Q: What surface of the target, a bacterial histidine kinase, does this minibinder cover?

Target: MKRDTVNLSGIAASILNDLKQLQPQRSVATHIALDISANGDPNLLRIALENLLRNAWKFTAKHAAPTIEFGTLHEGDKPVYFVSDNGAGFDMTYAGKLFGAFQRMHKPQEFEGTGIGLAIVHRIIQRHGGRIWAEAEPERGATFFFTLT

Starting binder: NEDFEESFEDLLDILEDIAGVSKEEAKEIIKKNLPQLKGAAQNIFLKIVVTMIVKGDKGELESFLKEFNEIKSEEDKEKFLKGKDIEYIKKLQ

The two are predicted to dock like this:
């Protein structure tokens, strides 16, 4: 695995801009914290962020005033990165299964997908020596948190 | 793109681990086609191919690759991929 200084804010902005161009009829409020960088593999981290941001985009599709945020917090000396949305959310009783392959948090009629994207993110984060977890509530949205050390 | 090949090998290891995807088949498809693309187009191509391989829909994968490879210009390949990405997003609604 290659490790470079990666501009996470730039990657997040690029991904959200592409989604807006693909569905210009959607009015999604996006908030990207500035100057977030990390040490890691730029191609793998782009794939991880794309999976997280596409999930946020997908699960806000039925919201009247959708919002998506990318930012960072600090737990002591370690940054904690997050992708947050105000979409459909999920019941936290399923939290233990979030990152398994072919897992679905919603009924098939509500949202399409293979259920593999979060498993990919989990493995990318693990290869960086980090952790990923979520906080969510049905109809109130979800936040995915991760570390890269 | 040597840096891209290393990251790509890690991605193949991840896909083999979580989905049982044949590393050799996926490697040949992606290694042949991905260097023709850049940036967001590479990610769209990867997502489409990975999804079709995971679903086990070899007929759909072969049809997609045939259409993609018949397109001569990089710009038109990118438009084709963006069109397929729109179809995927519409299925999410």
């Amino acid at each position: 695995m290659k490790r470079d200084t990666v501009n996470l804010s730039g990657i997040a902005a690029s991904i959200l801009n592409d989604l807006k161009q693909l569905q210009p009829q959607r009015s999604v409020a996006t908030h990207i914290a500035l100057d977030i960088s990390a040490n890691g593999d730029p191609n793998l981290l782009r794939i991880a962020l794309e999976n997280l941001l596409r999930n946020a985009w997908k699960f806000t599709a039925k919201h009247a005033a959708p919002t998506i945020e990318f930012g960072t917090l600090h737990e002591g000396d370690k940054p904690v990165y997050f992708v947050s949305d105000n979409g459909a959310g999920f019941d936290m009783t399923y939290a233990g299964k979030l990152f398994g392959a072919f897992q679905r948090m919603h009924k098939p009629q509500e949202f399409e997908g293979t259920g593999i994207g979060l498993a990919i993110v989990h493995r990318i984060i693990q290869r960086h020596g980090g952790r990923i977890w979520a906080e969510a509530e049905p109809e109130r949205g979800a936040t995915f948190f991760f570390t890269l050390t | 793109n040597e840096d891209f090949e290393e990251s790509f090998e890690d991605l193949l290891d991840i896909l083999e681990d979580i989905a049982g995807v044949s590393k050799e088949e996926a490697k040949e498809i992606i290694k042949k086609n991905l260097p023709q693309l850049k940036g967001a187009a590479q990610n769209i191509f990867l997502k489409i191919v990975v999804t079709m391989i995971v679903k086990g829909d070899k007929g759909e994968l072969e049809s997609f690759l045939k259409e993609f490879n018949e397109i001569k210009s990089e710009e038109d390949k990118e438009k084709f991929l963006k069109g397929k990405d729109i179809e995927y997003i519409k299925k999410l609604q």

A: A mostly helical face, where the target's hydrophobic L22, I47, I116 and I120 lie among charged residues such as E50, R54, R123 and R127. The binder meets it with helices 1, 3 and 5. All structures and outcomes here are computed predictions, not measurements.

Q: The first mutant changes the binder's E to V at position 6 and K to Q at position 55. What happens?

A: E6 grazes the target's M1 and K2, while K55 forms a salt bridge with its E112. The mutant underperforms the start in silico and has no reliable docked arrangement. Losing charge pairing may matter, but the mutations cannot be separated.

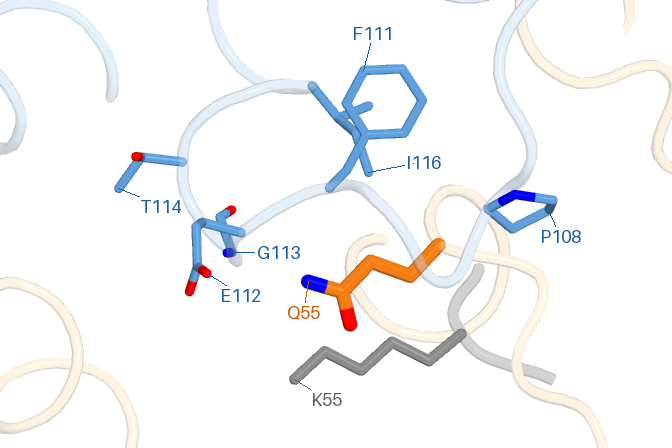
K to Q at position 55 near the target's E112 and I116, with the old side chain gray, the new one orange and target residues blue. Here and below, any dashes link polar atoms that lie close in one sampled model; the text counts only contacts that most of the models share.

Q: What about K to F at position 47 with T to Q at position 51?

A: Both sit in helix 3. K47 lies against the target's like-charged R54, and T51 makes no lasting contact. This pair is predicted to strengthen binding greatly and becomes the current lead. The binder shifts, F47 rests against R54, and Q51 hydrogen-bonds to the target's N51. Replacing charge repulsion with a ring that suits arginine plausibly helps, as may the new bond.

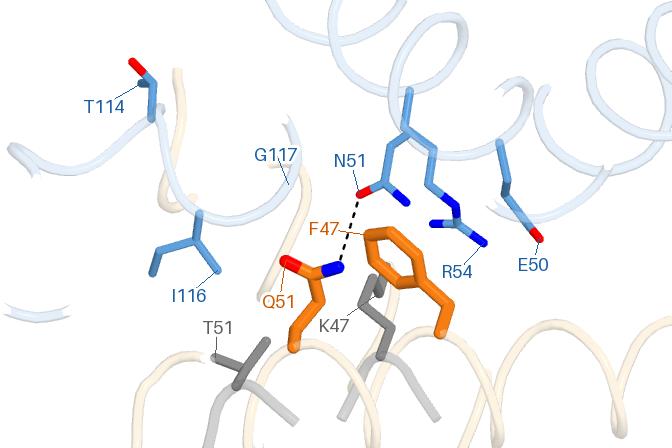
K to F at position 47 and T to Q at position 51, near the target's E50, N51 and R54.

Q: And N to P at position 43 with Q to M at position 93?

A: The binder's N43 hydrogen-bonds to the target's R46, and its terminal Q93 touches the target's K58 and A61. In silico, the mutant underperforms the current lead badly. P43 only brushes the target's E50, M93 keeps just A61, and the binder moves, losing Q51's hydrogen bond. Proline may distort helix 3, though either mutation could contribute.

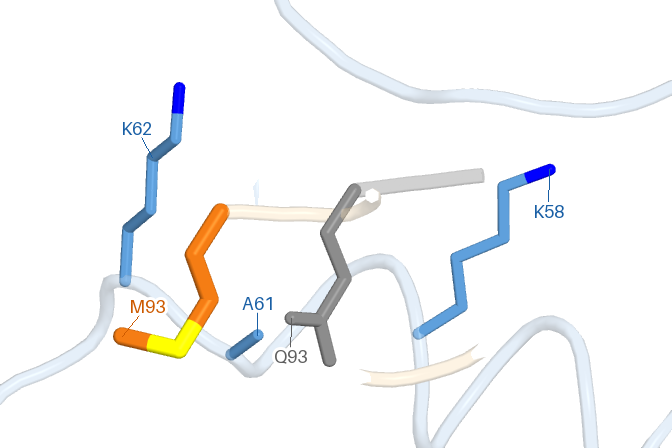
Q to M at position 93, near the target's K58, A61 and K62.

Q: How do L to F at position 12 and I to T at position 44 fare?

A: L12, in helix 1, has no regular contact with the target, and I44, in helix 3, just reaches the target's R54. Together the mutations outperform the current lead in silico and are carried forward. Neither new residue touches the target consistently, so contacts leave the gain unexplained.

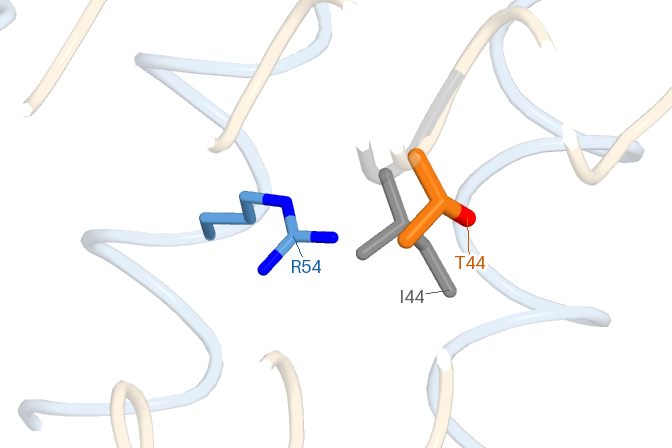
I to T at position 44, near the target's R54.

Q: What of A to S at position 40 and V to T at position 50?

A: In helix 3, A40 skims the target's D18 and V50 its I120. Binding is predicted to strengthen, making this the current lead. Both new hydroxyl-bearing residues keep those faint contacts, while the binder's K55 settles against the target's I116. A subtle repacking could be responsible.

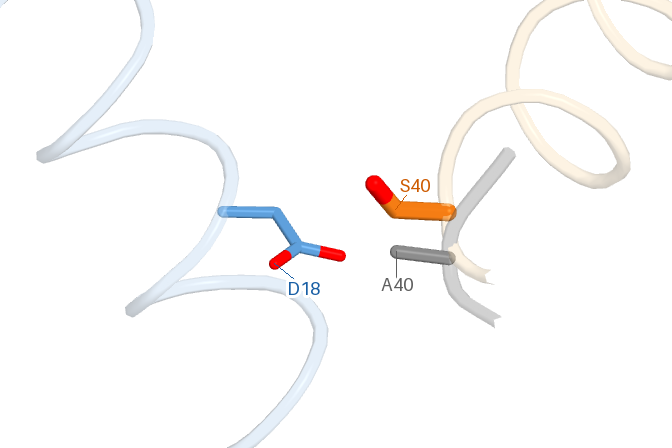
A to S at position 40, near the target's D18.

Q: What does K to A at position 55 do?

A: K55, in helix 3, now leans on the target's I116. The mutant performs about the same in silico, so the current lead stays. Alanine hardly reaches I116, suggesting that the long, charged side chain is dispensable in this design.

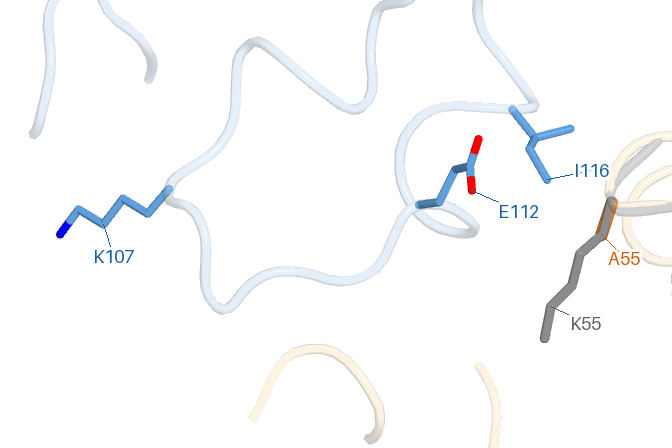
K to A at position 55, near the target's E112 and I116.

Q: And F to L at position 47?

A: F47 lies against the target's R54. Leucine is predicted to weaken binding. It still touches R54, but the hydrogen bond from the binder's N43 to the target's R46 disappears. A flat aromatic ring probably complements arginine's charged group better than a branched aliphatic chain does.

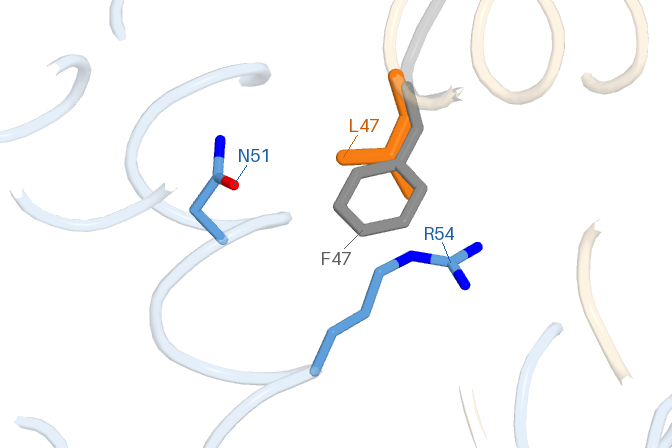
F to L at position 47, near the target's N51 and R54.

Q: What if E to D at position 6 accompanies F to D at position 47?

A: E6 lightly touches the target's K2, and F47 meets its R54. The mutant underperforms by a wide margin in silico, with no dependable placement on the target. Aspartate might pair with R54, but it removes the ring and brings negative charge near the target's E50. Position 6's share is unknown.

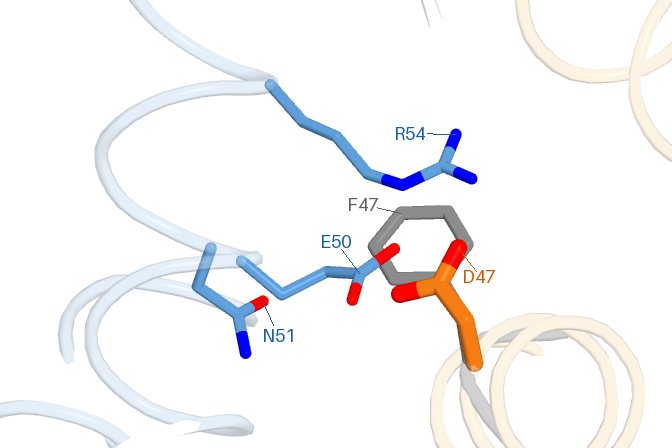
F to D at position 47, near the target's E50, N51 and R54.

Q: How about D to Q at position 85?

A: From helix 5, D85 contacts the target's L22 and forms a salt bridge with its R54. The prediction is weaker binding. Q85 touches both but cannot pair charges, and the binder's L92 and Q93 lose the target's K58 and A61, respectively. The salt bridge likely helps hold this helix in place.

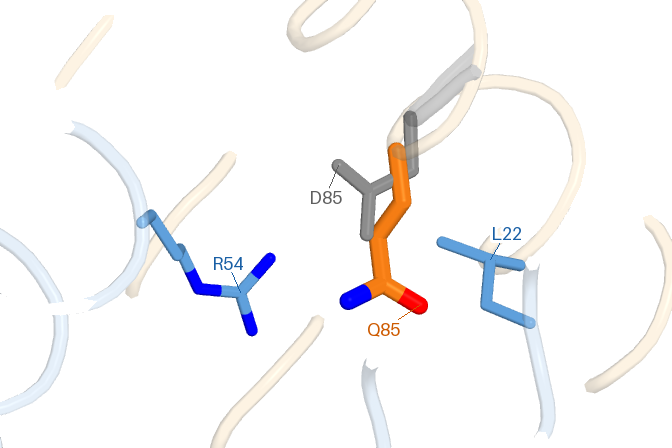
D to Q at position 85, near the target's L22 and R54.

Q: What happens with F to K at position 47 alone?

A: The ring beside the target's R54 reverts to the starting residue. This is predicted to weaken binding sharply. K47 gains a salt bridge with the target's E50, yet puts positive charge beside R54 again, and the binder's N43 loses its hydrogen bond. The new bridge apparently cannot offset the repulsion and the missing ring.

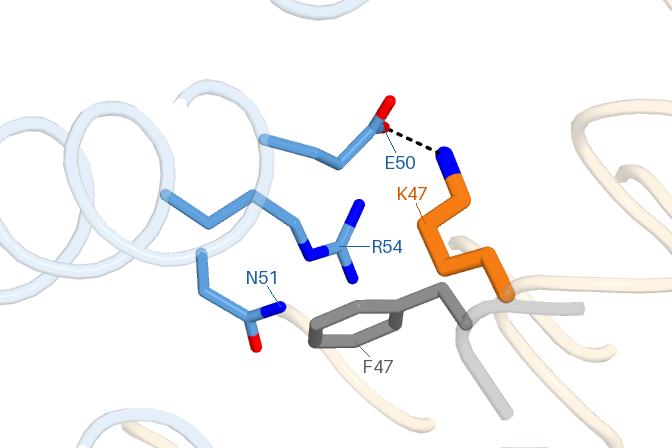
F to K at position 47, near the target's E50, N51 and R54.

Q: And F to P at position 47 with I to Y at position 86?

A: F47 contacts the target's R54, while I86, in helix 5, rests on its L22. In silico the pair underperforms severely, and no trustworthy complex emerges. Proline could disrupt helix 3 and tyrosine could crowd L22, but neither effect is isolated.

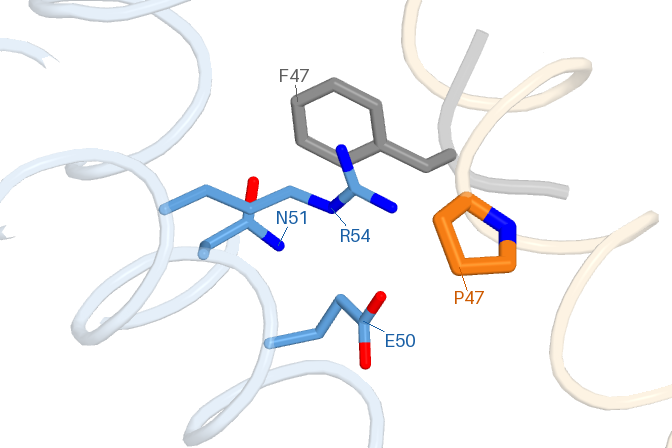
F to P at position 47, near the target's E50, N51 and R54.

Q: Suppose F to K at position 47 comes with G to E at position 56?

A: F47 sits against the target's R54, and G56, in a loop, makes no persistent contact. Much weaker binding is predicted. K47 again bridges to the target's E50 while lying close to R54, and E56 merely grazes the target's F102. The binder's N43 and Q51 lose their hydrogen bonds. Lysine alone gives a large drop, so it probably suffices here.

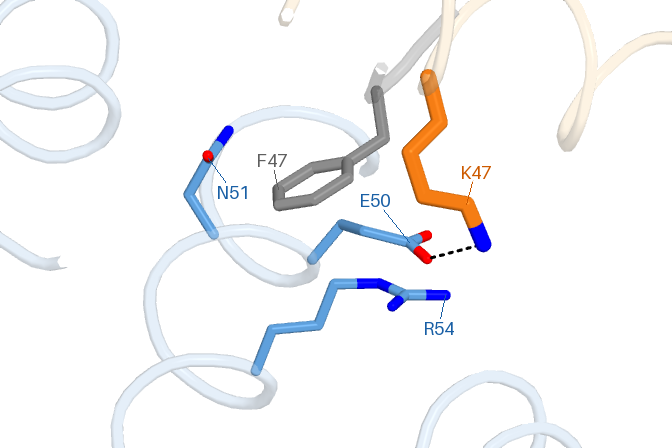
F to K at position 47, near the target's E50, N51 and R54.

Q: What about I to G at position 14 with F to L at position 47?

A: I14, in helix 1, nestles against the target's R123, I124 and R127, and F47 against its R54. The mutant heavily underperforms in silico. L47 keeps R54, but G14 loses hold of the target. The binder's D13 and D17 also lose their salt bridges to R127 and R123, despite new backbone hydrogen bonds to R123. Leucine alone costs less, suggesting that glycine adds damage by emptying a hydrophobic contact and loosening the helix.

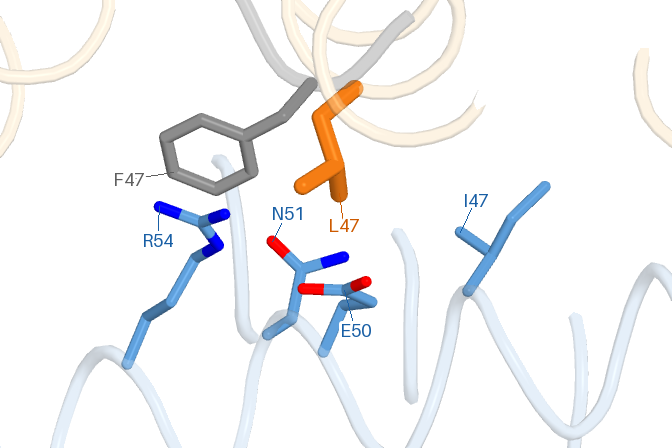
F to L at position 47, near the target's I47, E50, N51 and R54.

Q: How do L to V at position 11 and L to Y at position 92 compare with the current lead?

A: L11, in helix 1, touches the target's I47, and L92, in helix 5, its K58, E112 and G113. These mutations are predicted to weaken binding. V11 retains I47, Y92 loses E112, and the binder's I18 comes away from the target's A119. Either the smaller valine or the bulkier tyrosine may fit less well.

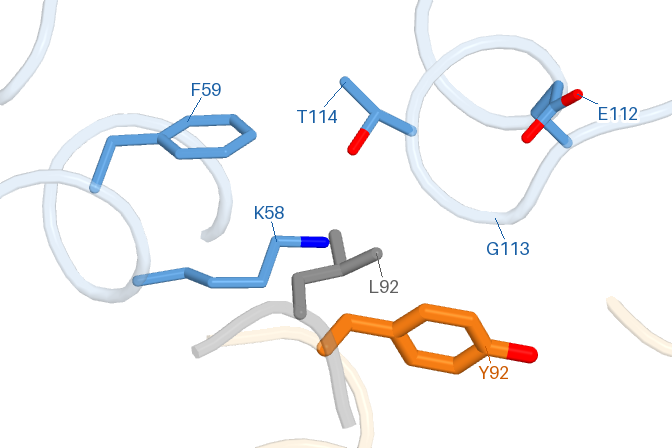
L to Y at position 92, near the target's K58, F59, E112 and G113.

Q: And L to I at position 11 with F to R at position 47?

A: The binder's L11 and F47 meet the target's I47 and R54, respectively. The combination underperforms markedly in silico. I11 keeps its contact and adds the target's L44, while R47 bridges to the target's E50 but lies beside R54. The binder's N43 and Q51 lose their hydrogen bonds. The resemblance to lysine points to position 47, without ruling out position 11.

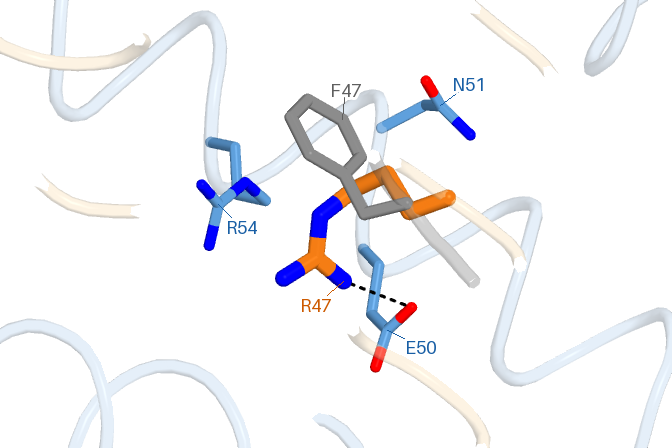
F to R at position 47, near the target's E50, N51 and R54.

Q: What does I to N at position 71 do?

A: I71 sits in a binder loop with no stable target contact. The mutant outperforms the current lead in silico and replaces it. N71 also stays off the interface, so contacts offer no explanation. A polar residue may simply suit this loop better.

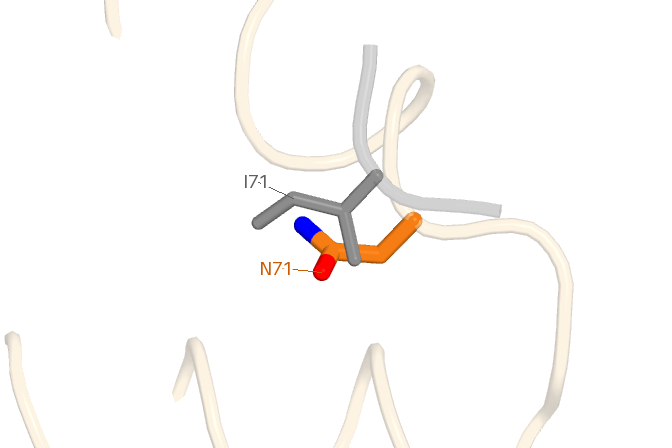
I to N at position 71, with no target residue close enough to be drawn.

Q: What about I to M at position 18 with T to Y at position 50?

A: I18, in helix 1, lies against the target's A119, I120 and R123, while T50 only brushes I120. Predicted binding weakens. M18 keeps the same partners, and Y50 contacts the target's I47 and I120 and hydrogen-bonds to its N51. Meanwhile, the binder's F47 trades contact with N51 for the target's E50. Tyrosine may displace that ring, or flexible methionine may fit less snugly.

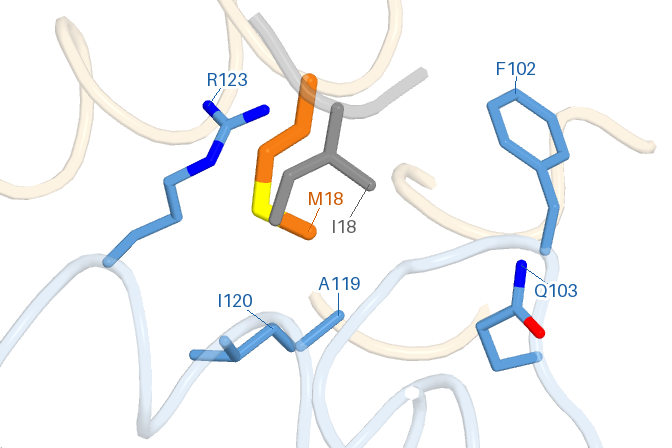
I to M at position 18, near the target's A119, I120 and R123.

Q: Which design is best overall?

A: The lead that gains N71, which also carries F12, S40, T44, F47, T50 and Q51. It far outperforms the start in silico, with a confidently predicted interface.

Final binder: NEDFEESFEDLFDILEDIAGVSKEEAKEIIKKNLPQLKGSAQNTFLFIVTQMIVKGDKGELESFLKEFNENKSEEDKEKFLKGKDIEYIKKLQ

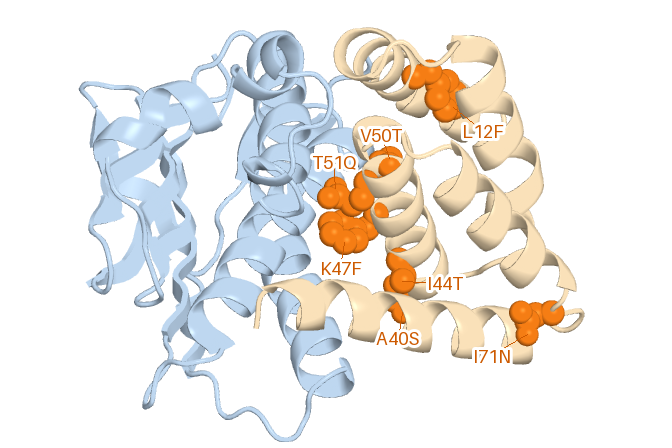
The whole final complex, with the target pale blue, the binder pale orange and side chains that differ from the start as orange spheres.

Q: What does this target want from a binder?

A: The predictions favor an aromatic ring at binder position 47 and a negative charge at 85, both addressing the target's R54. Q51 hydrogen-bonds to the target's N51, though its benefit is never isolated.

In helix 1, the favored design keeps hydrophobic residues at 11, 14 and 18 against the target's I47, I124 and I120, with D10 and D13 pairing with the target's R127. The binder's V54 covers the target's I116 and I120, its I86 and I89 cover L22, and its L92 meets K58 and F59. Position 55 tolerates alanine, and position 71, away from the interface, prefers asparagine to isoleucine.

The predictions argue against positive charge at 47, even when it pairs with the target's E50, and against neutralizing 85. On evidence from paired mutations, they also discourage aspartate at 47, proline in helix 3, glycine at 14 and tyrosine at 50, 86 or 92.